# Substitutions in a nanobody directed against *Halorussus* alkylmercury lyase

The target was alkylmercury lyase from *Halorussus*.

Target sequence: MSEPDSANVESSGEPSDVESNETESSDRPNTTGRNDAAPVEERRLRPEVAENLRTLFGTDDRPETFGGWLDTLAETFGDDWPPAVPELCHDEDGRHRAETDDETYRFVCVLDAVLLPFLVDESVEVRSAGPETGETVTSVVSQAGIETDPEDAVLSFGVASVEPGTEVTARLTYETMCPYIHAFPDRDAYEQWDERTDAPTTAMPLSDGFALARAMARV

Starting nanobody, numbered sequentially along the chain: EVQLLESGGGLVQPGGSLRLSCAASGFTIDDDSMSWVRQAPGKGPEWVSGIVSWTFFIYYADSVKGRFTISRDNSKNTLYLQMNSLRAEDTAVYYCAKLKGEYYRLKIEYRGQGTLVTVSS

Predicted complex (target, then binder):
């Protein structure tokens, strides 16, 4: 087989990923800055996750990135998005406790807890018990940013398969995704949980999960 | 043929209590999100309370928290609103609503004719 890669490599030698260097130079571990070319929307989806998203939302093509999936959300729900607070994945036994000044909520998935500041005009304290070890990850989240403890906290993002042709609803989305969206104190804890998980998942820094939630709120 | 029939409204003194009922037919109330909405004279509609069908989450408007309690009796296919410590500001027509599917933004699919609650000395 020939090697077409050298010409492609040279033209793709857009180590103009120099912009990603600018992002790193301005970032702190627990703070997401959108300084340059590495926004969460450009983060690639694993093929298995992307295929399950395609089937869940009933689209022709797999989304290749989180940005592609955000476009799918916008197309699917239109003016019905974002959800109201009552439409979040509430569960009295949920692992993710979110506190505002006046209310305490519990959610199945951590992403709804991180989304909450964009639905209410308040800072939110989030305490997440990891599904594998039970170790607590804490966050303070507002529309301006997130601070996490530990700094290396990881968010999982996963999607169970659905039978093709099933009508997508808020309920179906939460039933197929929320059980697979959790916070972990580090990548090792995520990997231990992922080995036993019956759906494909991926992981990102919890700070990127904040960027994703902000983007979801603006769809 | 979905029907929602509200009852239990009336005239009551401030500080009093009323219990509203909503008899549902044409669907099973535990399959769908249900809500109470009220409309005071000359004002727009206001969400009072609701139950989300798939999470069982119960919500209340800030103005009624601690005074009103939503409940349902699935054997009677009936939704209730217990209203205690009533105030003049609670005067309104109260509607029972079946929300549209499991879509976002709490959209009303059907509502009844309403029952009038008047809180007056």
């Amino acid at each position: 087989m020939s090697e077409p890669d050298s010409a492609n490599v040279e033209s793709s030698g857009e180590p103009s990923d120099v912009e990603s260097n600018e992002t790193e130079s301005s970032d702190r571990p627990n703070t997401t800055g959108r300084n340059d070319a590495a926004p969460v929307e450009e983060r690639r989806l694993r093929p298995e996750v992307a295929e399950n998203l395609r089937t869940l939302f009933g689209t022709d093509d797999r989304p290749e990135t989180f940005g592609g999936w955000l476009d799918t959300l916008a197309e699917t729900f239109g003016d019905d998005w974002p959800p109201a607070v009552p439409e979040l994945c509430h569960d009295e036994d949920g692992r993710h406790r979110a506190e505002t000044d006046d209310e305490t909520y519990r959610f199945v998935c951590v992403l709804d807890a991180v989304l909450l500041p964009f639905l209410v005009d308040e800072s939110v304290e989030v305490r997440s018990a990891g599904p594998e070890t039970g170790e607590t990850v804490t966050s303070v989240v507002s529309q301006a940013g997130i601070e996490t403890d530990p700094e290396d906290a990881v968010l999982s993002f996963g999607v169970a398969s659905v039978e093709p042709g099933t009508e997508v609803t808020a309920r179906l989305t939460y039933e197929t995704m929320c059980p697979y969206i959790h916070a972990f104190p580090d990548r090792d804890a995520y990997e231990q949980w992922d080995e036993r998980t019956d759906a494909p998942t991926t992981a990102m820094p919890l700070s990127d999960g904040f960027a994703l939630a902000r983007a979801m709120a603006r769809v | 043929e979905v029907q929602l029939l509200e009852s239990g409204g009336g005239l009551v003194q401030p500080g009093g209590s009323l219990r509203l009922s909503c008899a549902a037919s044409g669907f099973t109330i535990d399959d769908d999100s249900m809500s109470w909405v009220r409309q005071a004279p000359g004002k727009g509609p206001e969400w009072v309370s609701g139950i989300v069908s798939w999470t069982f989450f119960i919500y209340y408007a800030d103005s009624v928290k601690g005074r009103f309690t939503i409940s349902r009796d699935n054997s009677k296919n009936t939704l209730y609103l217990q209203m205690n410590s009533l105030r003049a500001e609670d005067t309104a027509v109260y509607y029972c609503a079946k929300l549209k599917g499991e879509y976002y933004r709490l959209k009303i699919e059907y509502r009844g004719q309403g029952t009038l609650v008047t809180v007056s000395s």

All structures and binding outcomes described here were computed rather than measured.

## 1. T55S + Y103A + K107L

T55S + Y103A + K107L greatly reduced predicted binding relative to the starting design. Originally, binder Thr55 in CDR2 rested against target His90, while in CDR3 Tyr103 hydrogen-bonded to target Glu167 and Lys107 formed a salt bridge with target Asp80. The variant could not be placed reliably, and no single substitution could be blamed.

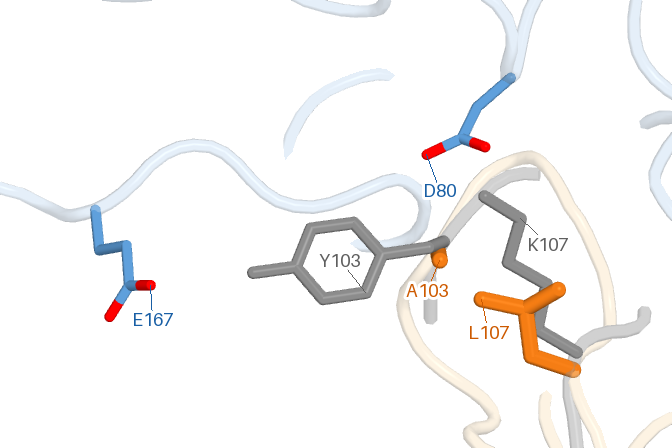
Y103A and K107L near target Asp80 and Glu167, with old side chains in gray, new ones in orange and target residues in blue. Dashes in these pictures mark polar contacts in a single prediction; the text follows the consensus of the predictions, so the two can differ.

## 2. R105D

R105D was strongly disfavored by the calculation. Binder Arg105 in CDR3 had lain against target Asp80 and hydrogen-bonded to the backbone of target Asp79, while its own backbone bonded to target Glu87. No dependable pose emerged with aspartate, whose negative charge was probably repelled by this acidic patch.

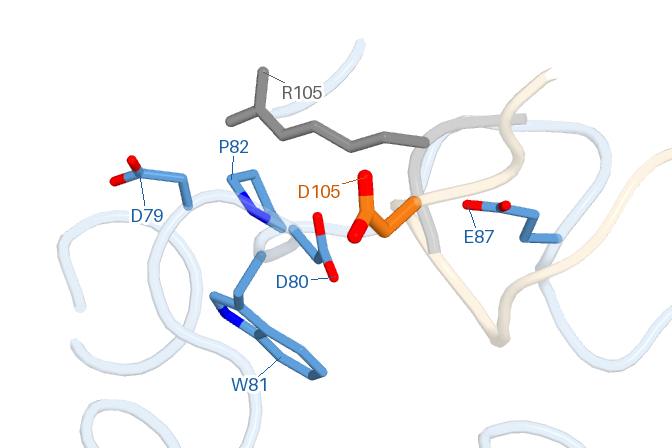
R105D laid onto the earlier pose, with target Asp79, Asp80 and Glu87.

## 3. Y104E

With Y104E, predicted affinity decreased sharply. The binder's Tyr104, in CDR3, had nestled among target Phe77, Trp81, Pro83, Ala170 and Tyr174, and also touched target Asp80 and Glu87. The variant's placement was uncertain, but a carboxylate presumably suited neither the nonpolar surfaces nor their acidic neighbors.

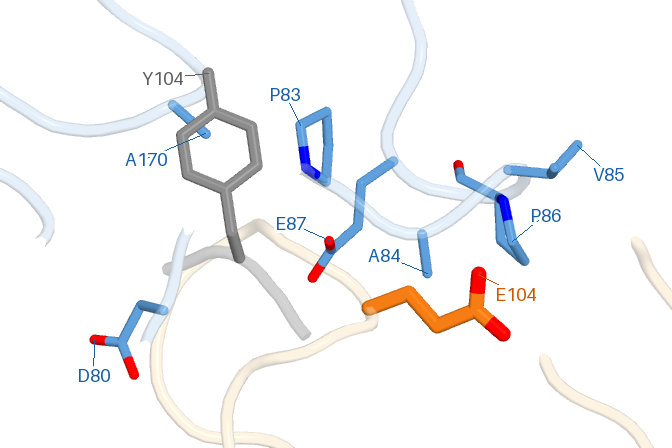
Y104E laid onto the earlier pose, with target Asp80, Pro83, Glu87 and Ala170.

## 4. W54P + E102R + Y104L

W54P + E102R + Y104L was expected to reduce affinity severely. Binder Trp54 in CDR2 had covered target Ala170 and Arg171, and binder Glu102 in CDR3 had formed a salt bridge with that arginine. The variant reversed this glutamate's charge and removed the aromatic rings at positions 54 and 104. Any of these changes might explain why no convincing complex was obtained.

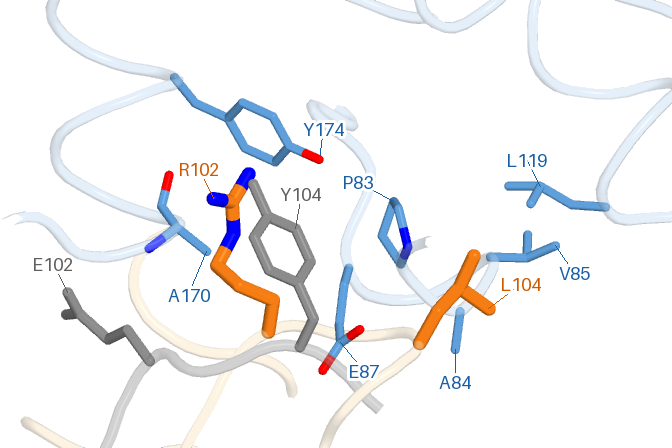
Y104L and E102R laid onto the earlier pose, with target Pro83, Glu87, Ala170 and Tyr174.

## 5. G101E

G101E improved predicted binding and became the running best. Binder Gly101 in CDR3 had made no consistent contact, whereas glutamate hydrogen-bonded to target Thr169 and to the backbone of target Arg171, and formed a salt bridge with that arginine's side chain. This charge pairing plausibly contributed, although the pose also shifted. Binder Tyr103 reached target Phe77 and binder Asp62 no longer lay near the like-charged target Glu103, while binder Glu102 lost its hydrogen bonds to target Thr169 and Ala170.

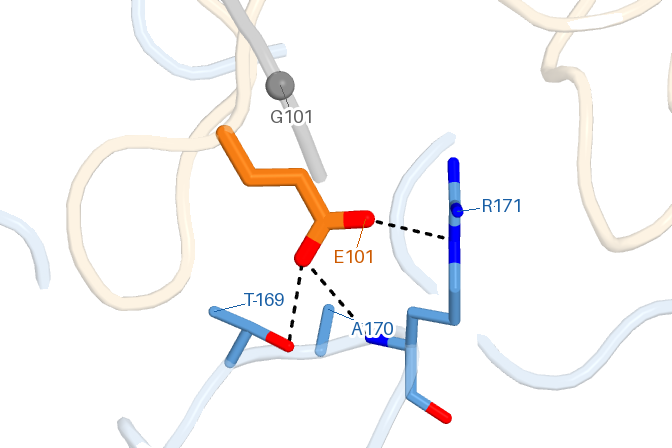
G101E with target Thr169, Ala170 and Arg171, the old binder laid onto the new pose.

## 6. R105W

Predicted affinity decreased when R105W was added to G101E. Tryptophan lay against target Asp80 and Trp81 but lacked the hydrogen bond that arginine had made to the backbone of target Pro82. The pose moved, and binder Glu101 lost contact with target Thr169. The added aromatic surface apparently did not repay these losses.

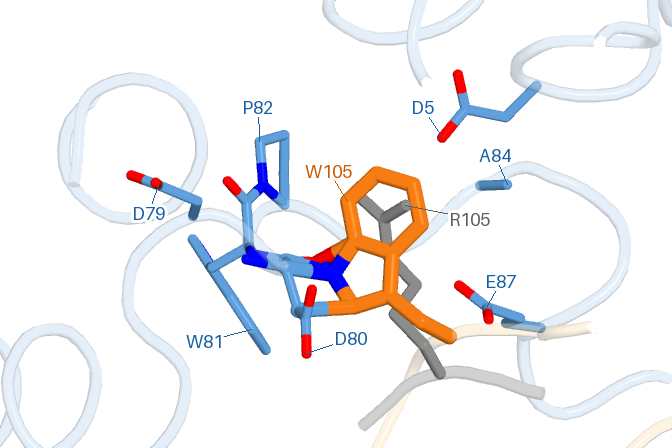
R105W with target Asp80, Trp81, Pro82 and Glu87.

## 7. R105K

R105K left predicted binding essentially unchanged, so G101E remained the running best. Lysine kept the packing against target Asp80 and the hydrogen bond to the backbone of target Pro82. It lost the bond to the Asp80 backbone but gained a salt bridge with target Glu87, suggesting that either long, positive side chain could serve here.

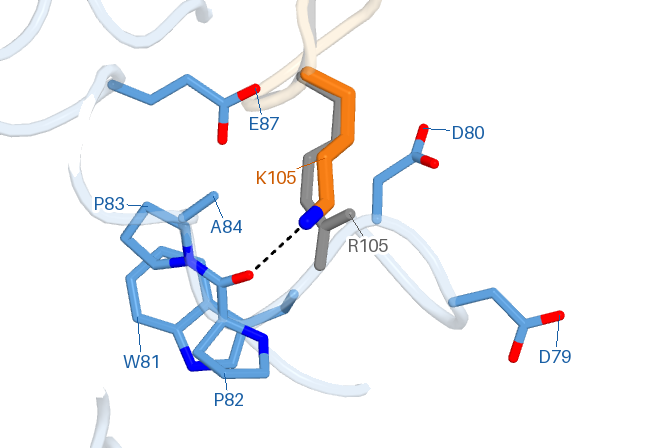
R105K with target Asp80, Pro82 and Glu87.

## 8. V52F + T55S + R105S

The calculation heavily disfavored V52F + T55S + R105S. In the running best, binder Val52 in CDR2 touched target Pro86, and binder Thr55 touched target His90 and Tyr174. Phenylalanine may have crowded the proline, and Ser105 lacked arginine's reach and charge. The variant had no trustworthy pose, and the individual effects could not be separated.

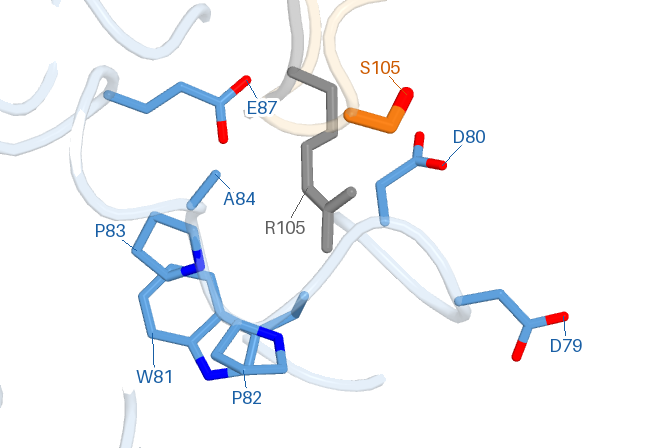
R105S with target Asp79, Asp80, Pro82 and Glu87.

## 9. Y59L

Y59L caused a large decrease in predicted affinity. Leucine at this CDR2 position still met target Pro86, as tyrosine had, although the binder shifted. Aromatic rings often stack well on proline, which may have mattered, but the contacts alone did not explain so large a loss.

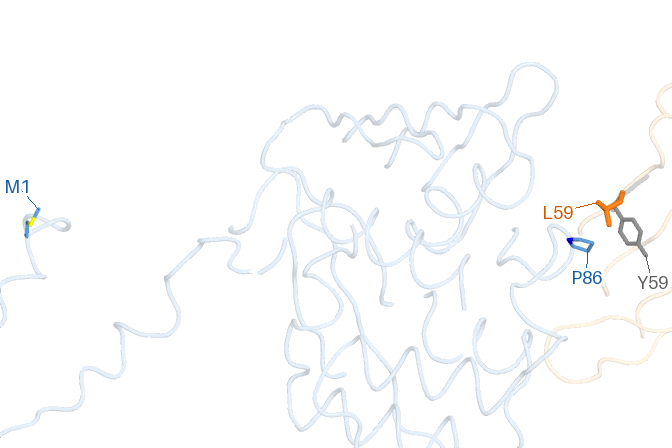
Y59L with target Met1 and Pro86.

## 10. V52N

Predicted binding was reduced by V52N. Asparagine only grazed target Pro86, where valine had packed against it. Binder Thr55 also lost contact with target Tyr174, and binder Glu101 lost its hydrogen bond to target Thr169. A polar amide was probably a poorer partner for the nonpolar proline ring.

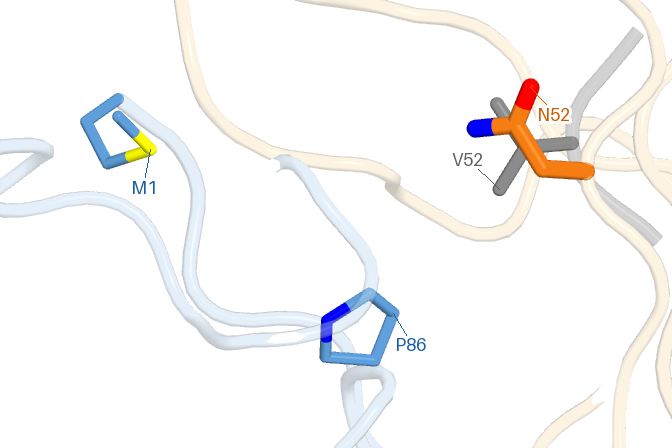
V52N with target Met1 and Pro86.

## 11. V52F + F57Y + E101G

V52F + F57Y + E101G was expected to reduce affinity substantially. In a shifted pose, binder Phe52 still touched target Pro86, and binder Tyr57 retained the CDR2 contacts with target Pro86, His90 and Tyr105. Returning to glycine removed the interactions of position 101 with target Thr169 and Arg171. Given variant 5, that reversion probably contributed, though the other substitutions may also have been costly.

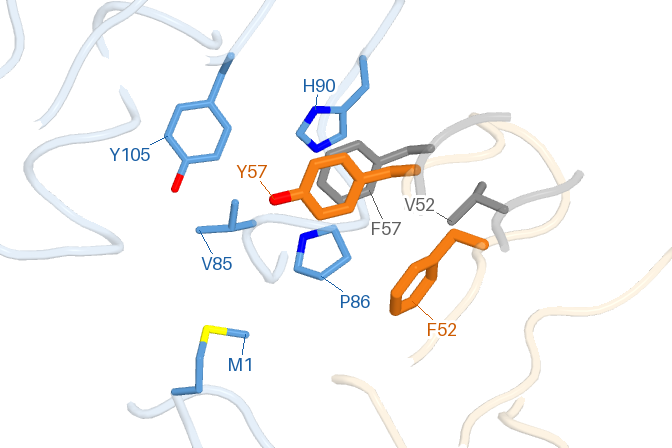
F57Y and V52F with target Val85, Pro86, His90 and Tyr105.

## 12. T55S + Y104F + R105K

T55S + Y104F + R105K was favored by the calculation, and these substitutions joined G101E in the running best. Binder Phe104 lacked tyrosine's hydrogen bond to target Thr173, but stayed among target Phe77, Trp81 and Pro83 and added target Phe57, Asp80 and Val168. Binder Ser55 kept contact with target His90 but not Tyr174, and binder Lys105 still bonded to the backbone of target Pro82. A better nonpolar fit at position 104 was a plausible explanation, but neither Y104F nor T55S was tested alone.

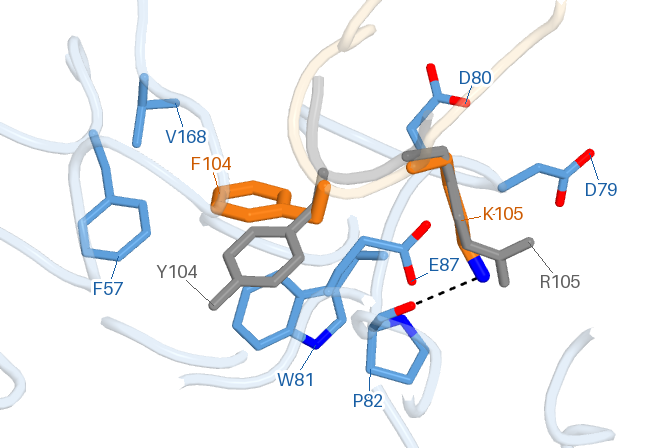
Y104F and R105K with target Phe57, Asp80, Trp81, Pro82 and Val168.

## 13. V52A

V52A greatly reduced predicted binding and was not retained. Alanine removed the methyl groups of the binder valine that had rested on target Pro86, and no reliable binding mode remained. Together with V52N, this suggested that the position needed sufficient bulk as well as nonpolar character.

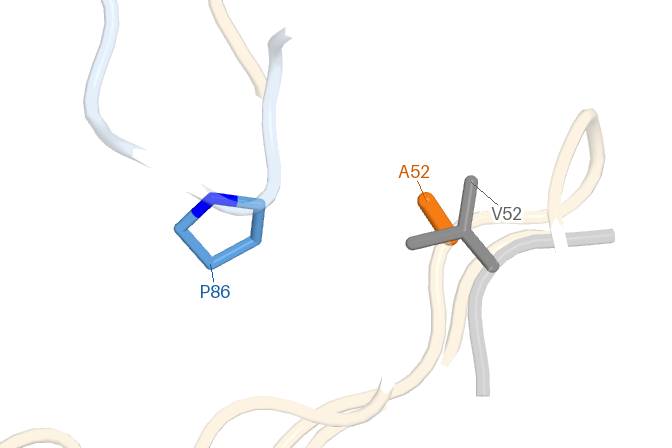
V52A with target Pro86.

## 14. K105R

Predicted affinity increased with K105R, which became the running best. Like lysine, the restored arginine lay against target Asp80 and hydrogen-bonded to the backbone of target Pro82, so its own contacts did not explain the gain. Neighboring binder Phe104, however, acquired a backbone-to-backbone hydrogen bond with target Asp80. Since lysine and arginine had been comparable in variant 7, the preference may have depended on the accompanying substitutions.

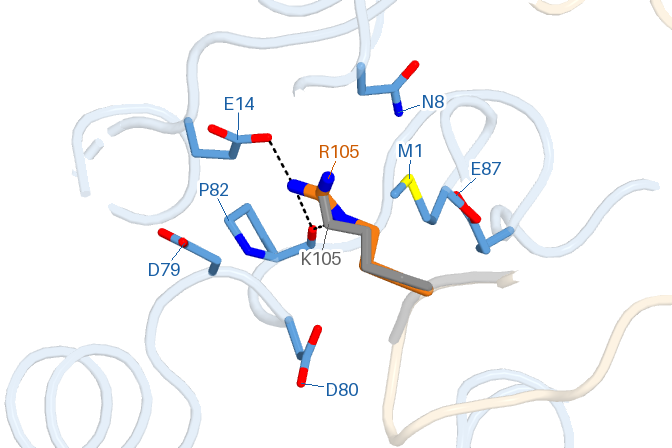
K105R with target Asp79, Asp80, Pro82 and Glu87.

## 15. V52L + W54Y + K107Q

V52L + W54Y + K107Q was strongly disfavored by the calculation. It enlarged the binder residue facing target Pro86, shrank the ring system that had covered target Glu87, Ala170, Arg171 and Tyr174, and removed a positive charge paired with target Asp80. The complex could not be modelled with confidence, and the share of each substitution remained unknown.

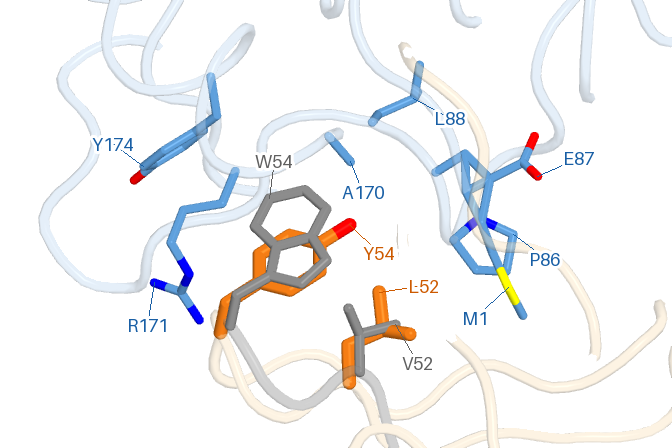
W54Y and V52L with target Pro86, Glu87, Ala170, Arg171 and Tyr174.

## The best design and the target's preferences

Variant 14 was the best overall. It differed from the start by T55S + G101E + Y104F, had much higher predicted affinity, and gave a confidently modelled interface.

Final sequence: EVQLLESGGGLVQPGGSLRLSCAASGFTIDDDSMSWVRQAPGKGPEWVSGIVSWSFFIYYADSVKGRFTISRDNSKNTLYLQMNSLRAEDTAVYYCAKLKEEYFRLKIEYRGQGTLVTVSS

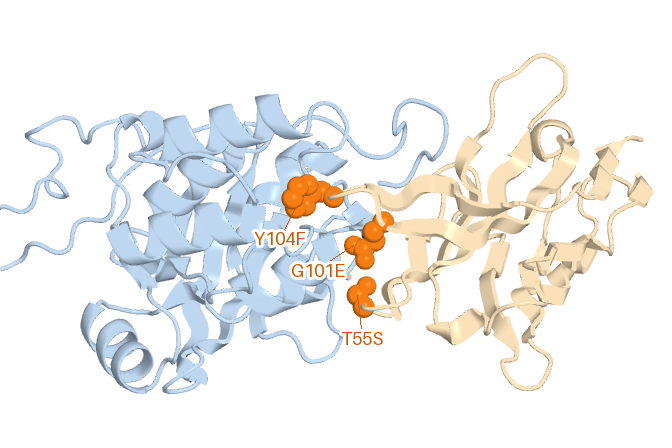
The final complex, with the target in pale blue, the binder in pale orange and the side chains changed by T55S + G101E + Y104F as orange spheres.

In the binder's CDR3, the predictions favored an aromatic residue flanked by charges complementary to the target. Glu101 paired with target Arg171, and position 104, phenylalanine in the best design, occupied the nonpolar site around target Phe77, Trp81 and Pro83. Position 105 did best with a long, positive side chain beside target Asp80, ultimately arginine. Binder Tyr103 and Lys107 also contacted this region, though neither was varied alone.

In CDR2, the predictions favored the compact, nonpolar Val52 and the aromatic Tyr59 against target Pro86. Binder Trp54 and Phe57 supplied further aromatic packing, but their individual importance was not isolated. The changes to avoid, according to the calculations, were negative charge at binder position 104 or 105, tryptophan at 105, leucine at 59, and a smaller or polar residue at 52. Larger residues at 52 appeared only in disfavored combinations and also warranted caution.